The target was a Spo0E family sporulation regulatory protein-aspartic acid phosphatase from Mesobacillus.

Target sequence: MDKHCNLTFTELSKYIEFLRQDLITKGMTLGFNHDKTLQASRELDYYILEYQLLGRKKAYPDAPDIL

Starting minibinder: MSEKERERLLREARQAVLEFGFSESYFEDVDEFVEIAEASPEELREDPGQVARIIARIFALPIYLKNGGKNASRIKRLKRRLAALLIRYVEKAQ

Predicted starting complex, target first:
């Protein structure tokens, strides 16, 4: 998927929910410490950050991604 | 996790939701949080910081999305509180 900023707030929200379900599935089947589960968690982080920027404050947290 | 520890985790996580100003309608998400934590004891024990943060994100995120992306700072603090609760309960379950 091309990670450009053209997704609407609604489209991004729906995709984040999809990624959240995917992360749950991987965590429950492979383990929450499995490399593929960690990769899914990092992908979710990317889209959470995009969502925060759209929902907005440029003051996206002074602390960067906690992971 | 013993049944006593599970009930305490559930109670404290629900209270955290209310403490950060969110409604009881999110208690369903908290119940799922406890269920996943209960099903993942080995992973939590092996790498509690990382695993607790992932699990807490899974359950803080619906609250954040249902609030339309508002209250990000409060949701971030809720997420951290949920992760800390998991770590404490895993440490006591040894």
């Amino acid at each position: 998927m091309d990670k450009h900023c053209n997704l609407t707030f609604t489209e991004l929200s729906k995709y984040i929910e999809f990624l959240r379900q995917d992360l749950i599935t991987k965590g429950m089947t492979l383990g929450f410490n499995h490399d593929k589960t960690l990769q899914a968690s990092r992908e979710l982080d990317y889209y959470i950050l995009e969502y925060q920027l759209l929902g907005r404050k440029k003051a996206y947290p002074d602390a960067p991604d906690i992971l | 996790m013993s049944e006593k520890e599970r009930e305490r985790l559930l109670r404290e996580a629900r209270q955290a939701v209310l403490e950060f100003g969110f409604s009881e309608s999110y208690f369903e998400d908290v119940d799922e949080f406890v269920e996943i934590a209960e099903a993942s004891p080995e992973e939590l024990r092996e790498d509690p910081g990382q695993v607790a943060r992932i699990i807490a994100r899974i359950f803080a995120l619906p609250i954040y999305l249902k609030n339309g992306g508002k209250n990000a700072s409060r949701i971030k603090r809720l997420k951290r509180r949920l992760a800390a609760l998991l770590i404490r309960y895993v440490e006591k379950a040894q």

Every structure and binding outcome here was computed, and none was measured.

The first variant was I54V/L61A/Y64T. Binder Ile54 had packed against target Leu23, Phe32 and Ser41, Leu61 against target Ile16, Arg20, Leu44 and Ile48, and Tyr64 against target Tyr51 and Gln52. The variant was predicted to grip far less firmly than the starting design, which remained the incumbent. No reliable pose emerged. Trimming all three helix 4 residues may have removed too much packing from this design.

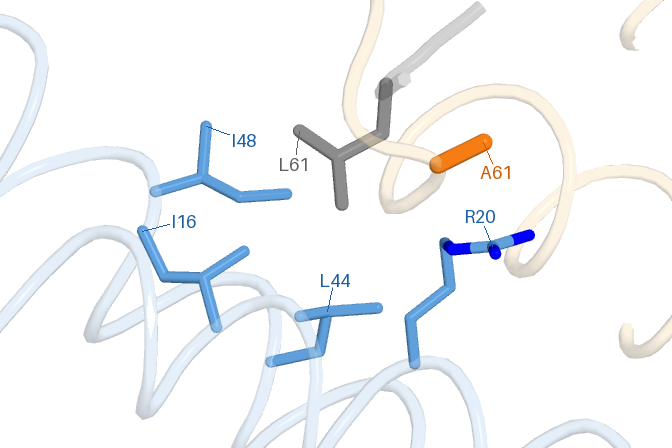
L61A overlaid on the earlier pose, with the old side chain gray, the new one orange, and target Ile16, Arg20, Leu44 and Ile48 blue. The close-ups each come from a single predicted structure, whose polar contacts are dashed; a bond that most other predictions lack is treated as absent in the text.

Y64F/A72G/K76V changed Tyr64 along with binder Ala72, which grazed target Gln52, and Lys76, which lay against target Ile66. Predicted binding deteriorated, and the pose was uncertain. Losing the tyrosine hydroxyl or loosening helix 5 with glycine could have contributed.

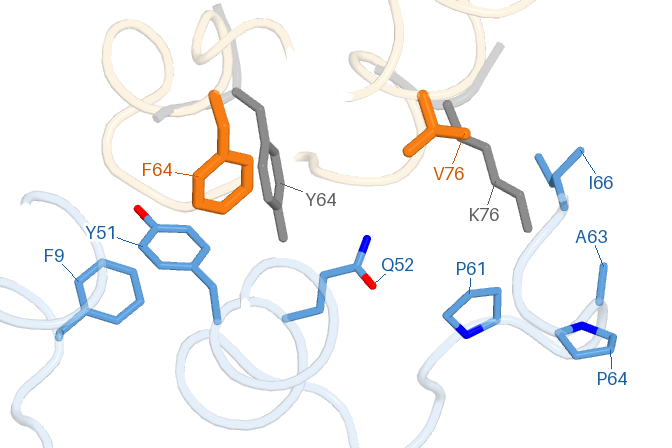
K76V and Y64F on the earlier pose, with target residues including Tyr51, Gln52 and Ile66.

S40W/I54S/K76Y replaced two binder residues touching target Phe32, Ser40 and Ile54, plus the lysine beside target Ile66. The set was computed to reduce affinity. It gave no dependable pose, but serine was plausibly a poor partner for the hydrophobic patch under Ile54.

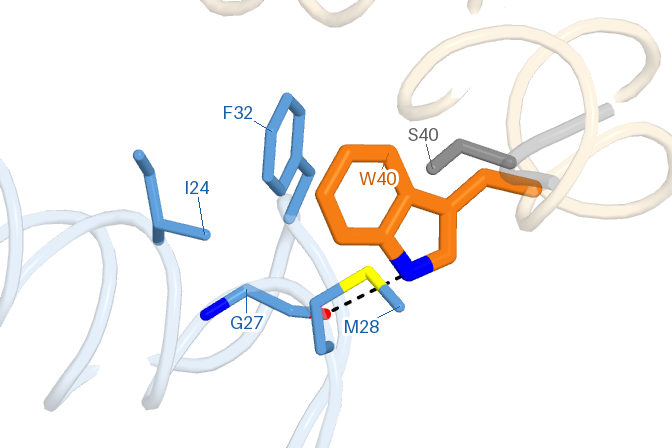
S40W with target Ile24, Gly27, Met28 and Phe32.

Y64T/K76R altered the binder's contacts with target Tyr51, Gln52 and Ile66. With both in place, modelled engagement was far worse than the incumbent's. Without a trustworthy complex, contacts could not explain the loss.

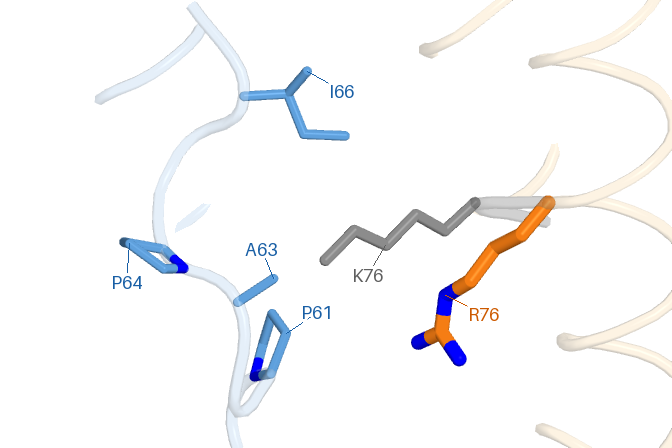
K76R on the earlier pose, with target Pro61, Ala63, Pro64 and Ile66.

In Q50V/L65F/K79N, binder Gln50 had rested on target Leu38, Leu65 on target Ser13, Ile16 and Tyr51, and Lys79 only lightly on target Ile66. The predicted grip was far weaker, with no settled pose. Phenylalanine may have been too bulky for the leucine's site, though it was not tested alone.

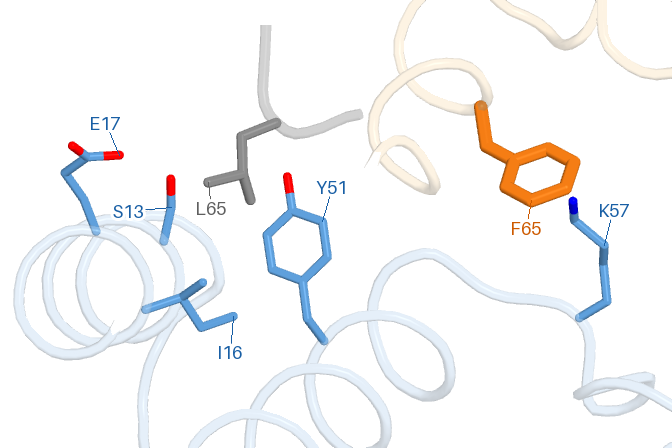
L65F on the earlier pose, with target Ser13, Ile16, Glu17, Tyr51 and Lys57.

V51T/A60L changed binder Val51, which touched target Phe32, and Ala60, which had no steady partner. Predicted binding improved, making this the incumbent. Thr51 grazed target Phe32 and Asn33, while Leu60 reached target Leu67. Binder Glu43 gained a hydrogen bond to the Phe32 backbone, and binder Ile55 lost its contact with that residue. Leucine's longer reach or a hydroxyl near polar Asn33 may have helped.

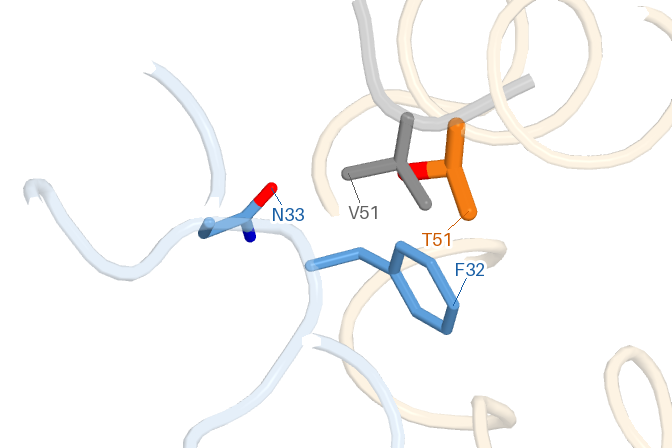
V51T with target Phe32 and Asn33.

A39V/I54T/K76R involved binder Ala39 on target Met28, Ile54 on target Leu23 and Phe32, and Lys76, now just brushing target Asp65. The prediction classed it as affinity-reducing and left the pose unresolved. Adding polarity at binder position 54 was again a possible cause.

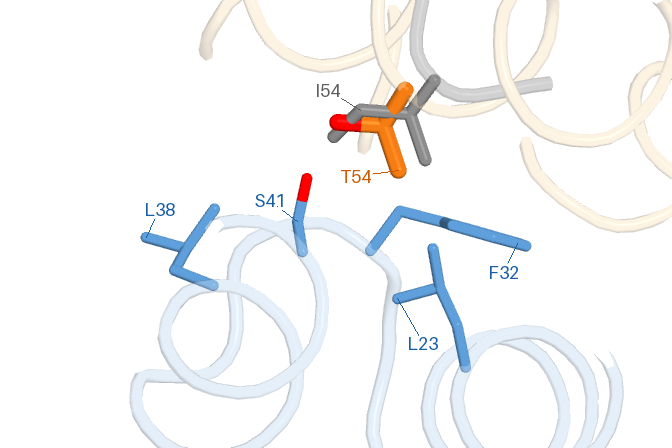
I54T with target Leu23, Phe32, Leu38 and Ser41.

Before A56S/Y64F/G68Y, binder Ala56 had no stable contact, Tyr64 lay on target Tyr51 and Ile66, and Gly68 skimmed that same tyrosine. With these mutations, the target was expected to be engaged far worse. No convincing pose formed, perhaps because the loop could not accommodate a ring in place of glycine.

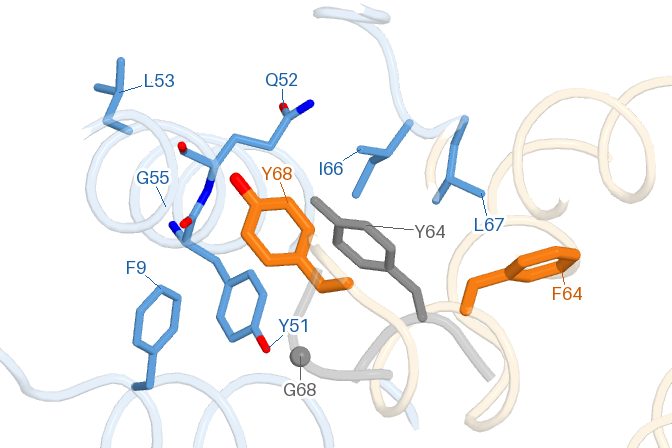
G68Y and Y64F on the earlier pose, with target residues including Phe9, Tyr51 and Ile66.

E43D/I55L/S73K shortened binder Glu43, which sat on the target's Gly31, Phe32 and Asn33 loop, and replaced two residues lacking steady contacts. The result was predicted to grip more firmly and became the incumbent. Asp43 kept the hydrogen bond to target Phe32's backbone and bonded to Asn33 through its own backbone. Leu55 packed against target Phe32, Lys73 grazed target Asp62, and binder Tyr64 gained a hydrogen bond to target Gln52. A closer fit around the loop may have outweighed binder Glu46's lost bond to Asn33.

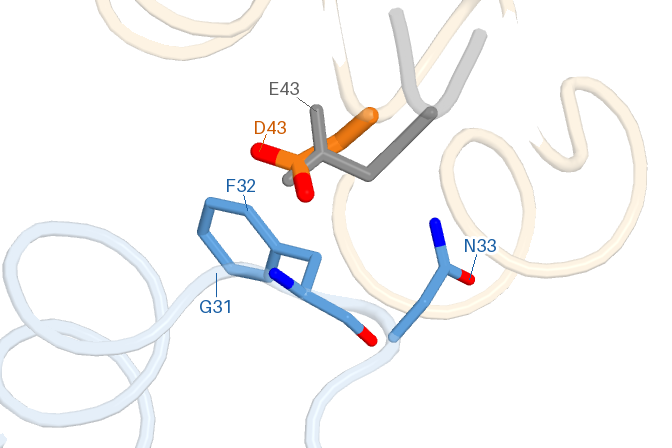
E43D with target Gly31, Phe32 and Asn33.

D43Y/K70E/K76L replaced that aspartate, the unengaged binder Lys70, and Lys76 at the edge of target Asp65. Modelled binding deteriorated sharply, leaving no credible pose. Tyrosine probably could not reproduce the small acid's fit against the loop backbone.

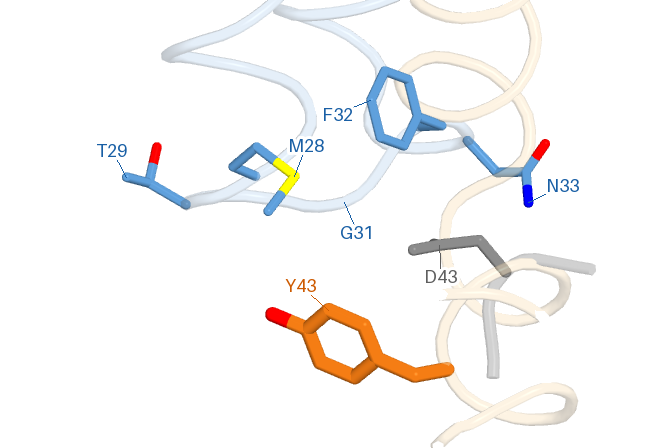
D43Y on the earlier pose, with target Met28, Thr29, Gly31, Phe32 and Asn33.

Y64P/G69A/I75V changed binder Tyr64, on target Tyr51 and Gln52, Gly69, which grazed Tyr51, and Ile75, which had no regular partner. The computed verdict was lower affinity. Pro64 made no lasting contact, Ala69 brushed target Arg56, and binder Glu32 lost its salt bridge to target Arg20. Proline may also have distorted helix 4.

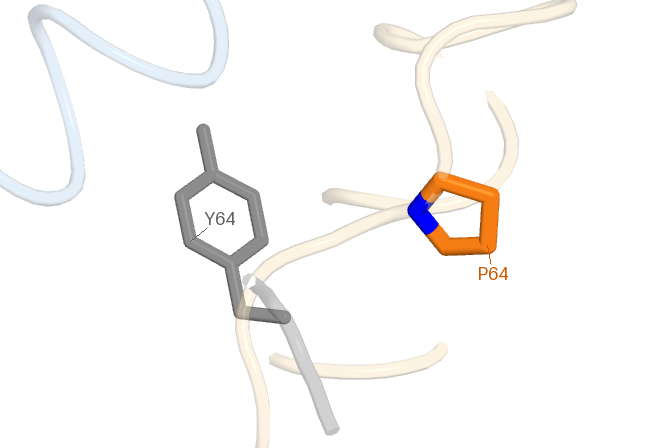
Y64P, with the old binder laid onto the new pose and no target residue near enough to draw.

D47N/L61A/Y64T combined a change at binder Asp47, marginally touching target Asn33, with smaller replacements for Leu61, on target Ile16, Arg20, Leu44 and Ile48, and Tyr64, bonded to target Gln52. Predicted engagement was better, and this became the incumbent. Asn47 still only grazed target Asn33, Ala61 kept just target Arg20, and Thr64 touched target Ile48, Tyr51 and Gln52. Binder Ile54, Leu60 and Leu65 gained target Ser41, Ile48 and Ser13, respectively, suggesting that helix 4 had settled closer. The same pair had fared badly in the first variant, so its effect apparently depended on the surrounding sequence.

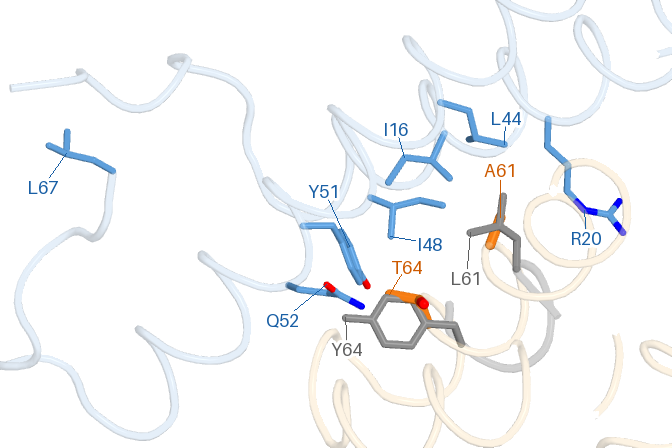
L61A and Y64T with target residues including Arg20, Ile48, Tyr51 and Gln52.

E32D/E46R/I54V changed binder Glu32, salt-bridged to target Arg20, Glu46, lightly touching target Asn33, and Ile54, on target Leu23, Phe32 and Ser41. The predicted grip was about as firm, so the incumbent stayed. Val54 retained those partners, while Asp32 and Arg46 had no steady ones. Valine seemed adequate and the salt bridge dispensable.

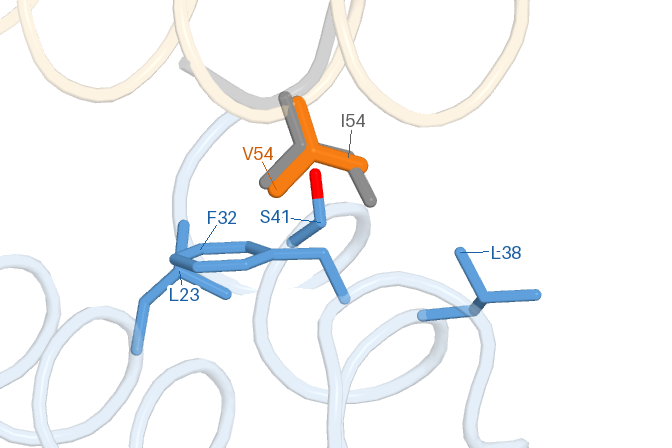
I54V with target Leu23, Phe32, Leu38 and Ser41.

D43E/A61I enlarged binder Asp43, on the target's Phe32 loop, and Ala61, on target Arg20. Binding was predicted to deteriorate greatly. Glu43 lacked the backbone bond to target Asn33. Ile61 added target Leu44 and Ile48, but binder Leu60 and Thr64 lost Ile48, and Ile54 lost target Ser41. The branched side chain may have propped the helix away.

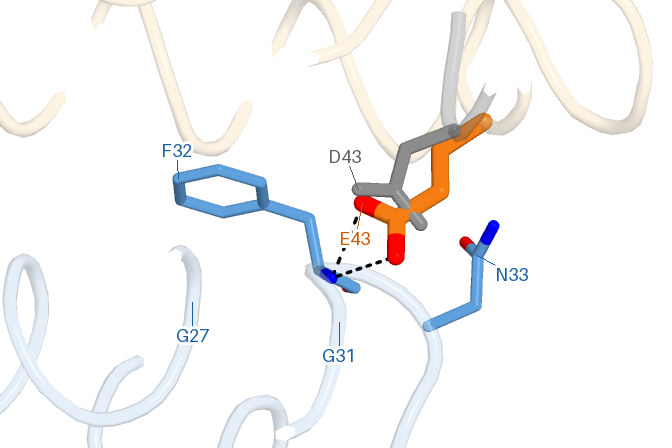
D43E with target Gly27, Gly31, Phe32 and Asn33.

A61L/P62R/T64Y replaced binder Ala61 and Pro62, both on target Arg20, and Thr64, on target Ile48, Tyr51 and Gln52. It was predicted to be affinity-reducing. Leu61 recovered its old contacts, and Tyr64 touched target Tyr51, Gln52 and Leu67. Arg62 formed a salt bridge with target Glu17 but sat near the positive Arg20, while binder Ile54 and Arg57 lost some packing. Repulsion, bulk or both could have been responsible.

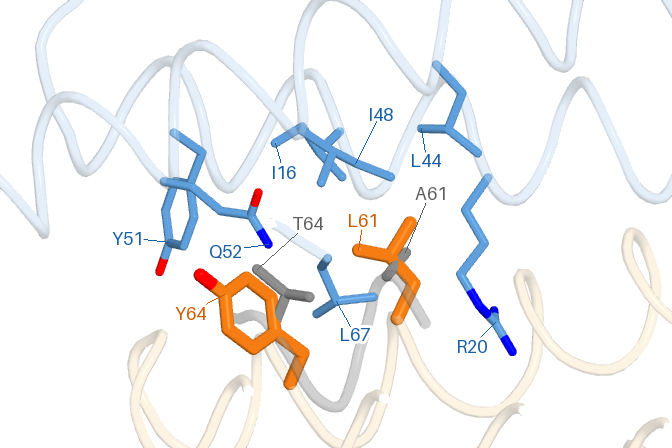
A61L and T64Y with target residues including Ile16, Arg20, Ile48 and Tyr51.

I36L/T64S/L85I changed binder Ile36, on target Ile24 and Phe32, the same Thr64, and Leu85, which had no steady contact. Modelled engagement improved, giving a new incumbent. Leu36 lay against target Ile24 and Met28, and Ser64 hydrogen-bonded to target Gln52. Binder Ala61 reached target Ile48, and the backbone of binder Leu65 bonded to target Tyr51. These polar contacts may have repaid the packing that serine gave up.

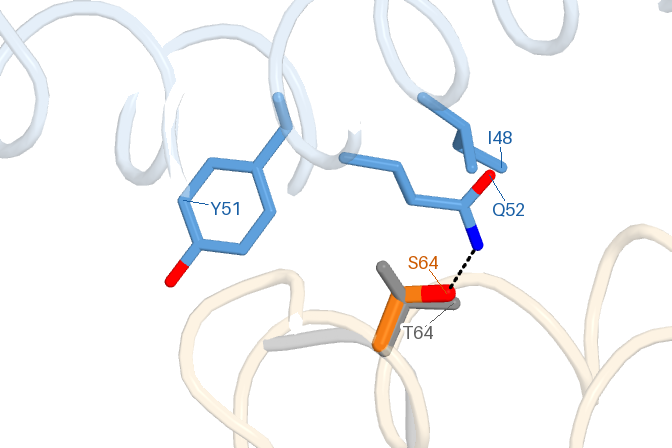
T64S with target Ile48, Tyr51 and Gln52.

P62A/S64T/K70R altered binder Pro62 on target Arg20, Ser64 on target Gln52, and Lys70 on target Ala59. The variant was predicted to hold on more firmly and took over as incumbent. Ala62 kept target Arg20, Thr64 packed against target Tyr51 and Gln52, and Arg70 skimmed target Gly55 and Ala59. The hydrogen bonds just gained were lost, so contacts did not explain the improvement. Removing proline may have steadied helix 4.

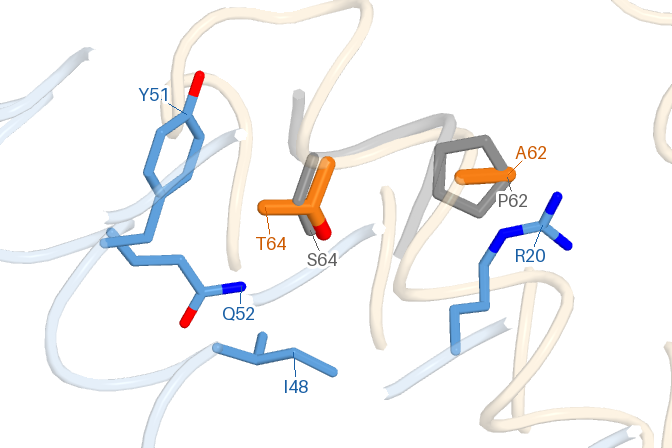
S64T and P62A with target Arg20, Ile48, Tyr51 and Gln52.

In Q50Y/I54E/G68A, binder Gln50 had bonded to target Asn33 and touched Leu38, Ile54 had covered target Leu23, Phe32 and Ser41, and Gly68 had grazed target Phe9, Tyr51 and Gly55. Predicted binding fell steeply, with no reliable pose. Burying a charge at binder position 54 was a likely contributor.

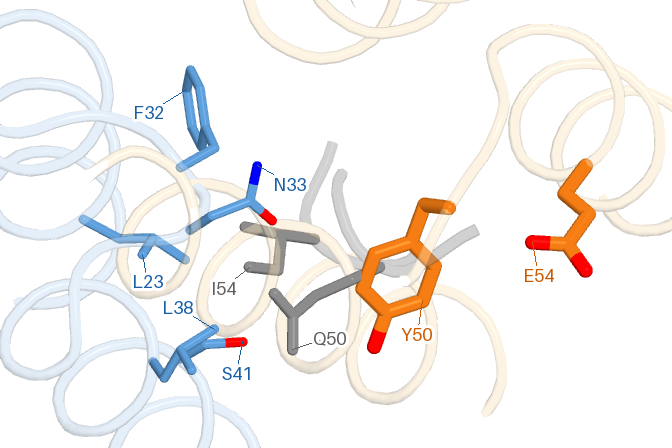
I54E and Q50Y on the earlier pose, with target Leu23, Phe32, Asn33, Leu38 and Ser41.

The best design therefore carried I36L/E43D/D47N/V51T/I55L/A60L/L61A/P62A/Y64T/K70R/S73K/L85I. It had a confidently modelled interface and was predicted to bind far better than the start.

Final sequence: MSEKERERLLREARQAVLEFGFSESYFEDVDEFVELAEASPEDLRENPGQTARILARIFLAAITLKNGGRNAKRIKRLKRRLAAILIRYVEKAQ

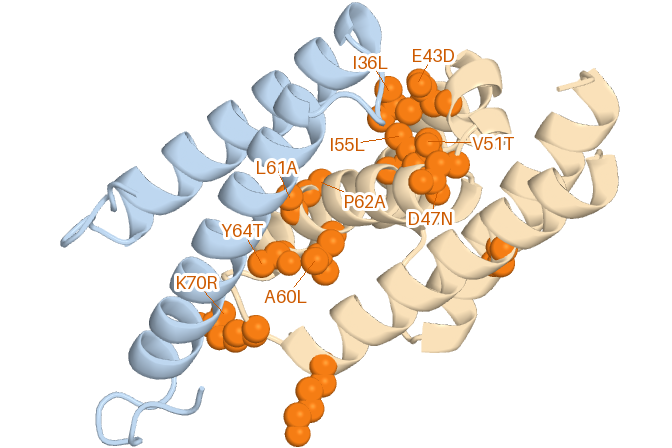
The final complex, with the target pale blue, the binder pale orange and side chains that differ from the start as orange spheres.

The predictions favored hydrophobic cover for target Leu23, Ile24 and Phe32, supplied by binder Leu36, Leu55, Ile58 and isoleucine or valine at 54. Beside that patch, binder Asp43, Gln50 and Thr51 hydrogen-bonded to the target's Phe32 and Asn33 loop, and binder Arg57 paired with target Ser41 and Asp45. Further along helix 4, they favored alanine at 61 and 62 and threonine or serine at 64, flanked by Leu60 on target Ile48 and Leu65 on target Ile16 and Tyr51. The small residues succeeded only after other changes, including Leu60 and Asp43, were in place.

Since mutations always came in groups, the warnings were inferences too. The predictions disfavored binders with a polar or charged residue at 54, tyrosine at 43, arginine at 62, phenylalanine or proline at 64, a replacement for Gly68, or renewed bulk at 61 once the neighboring residues had made their contacts.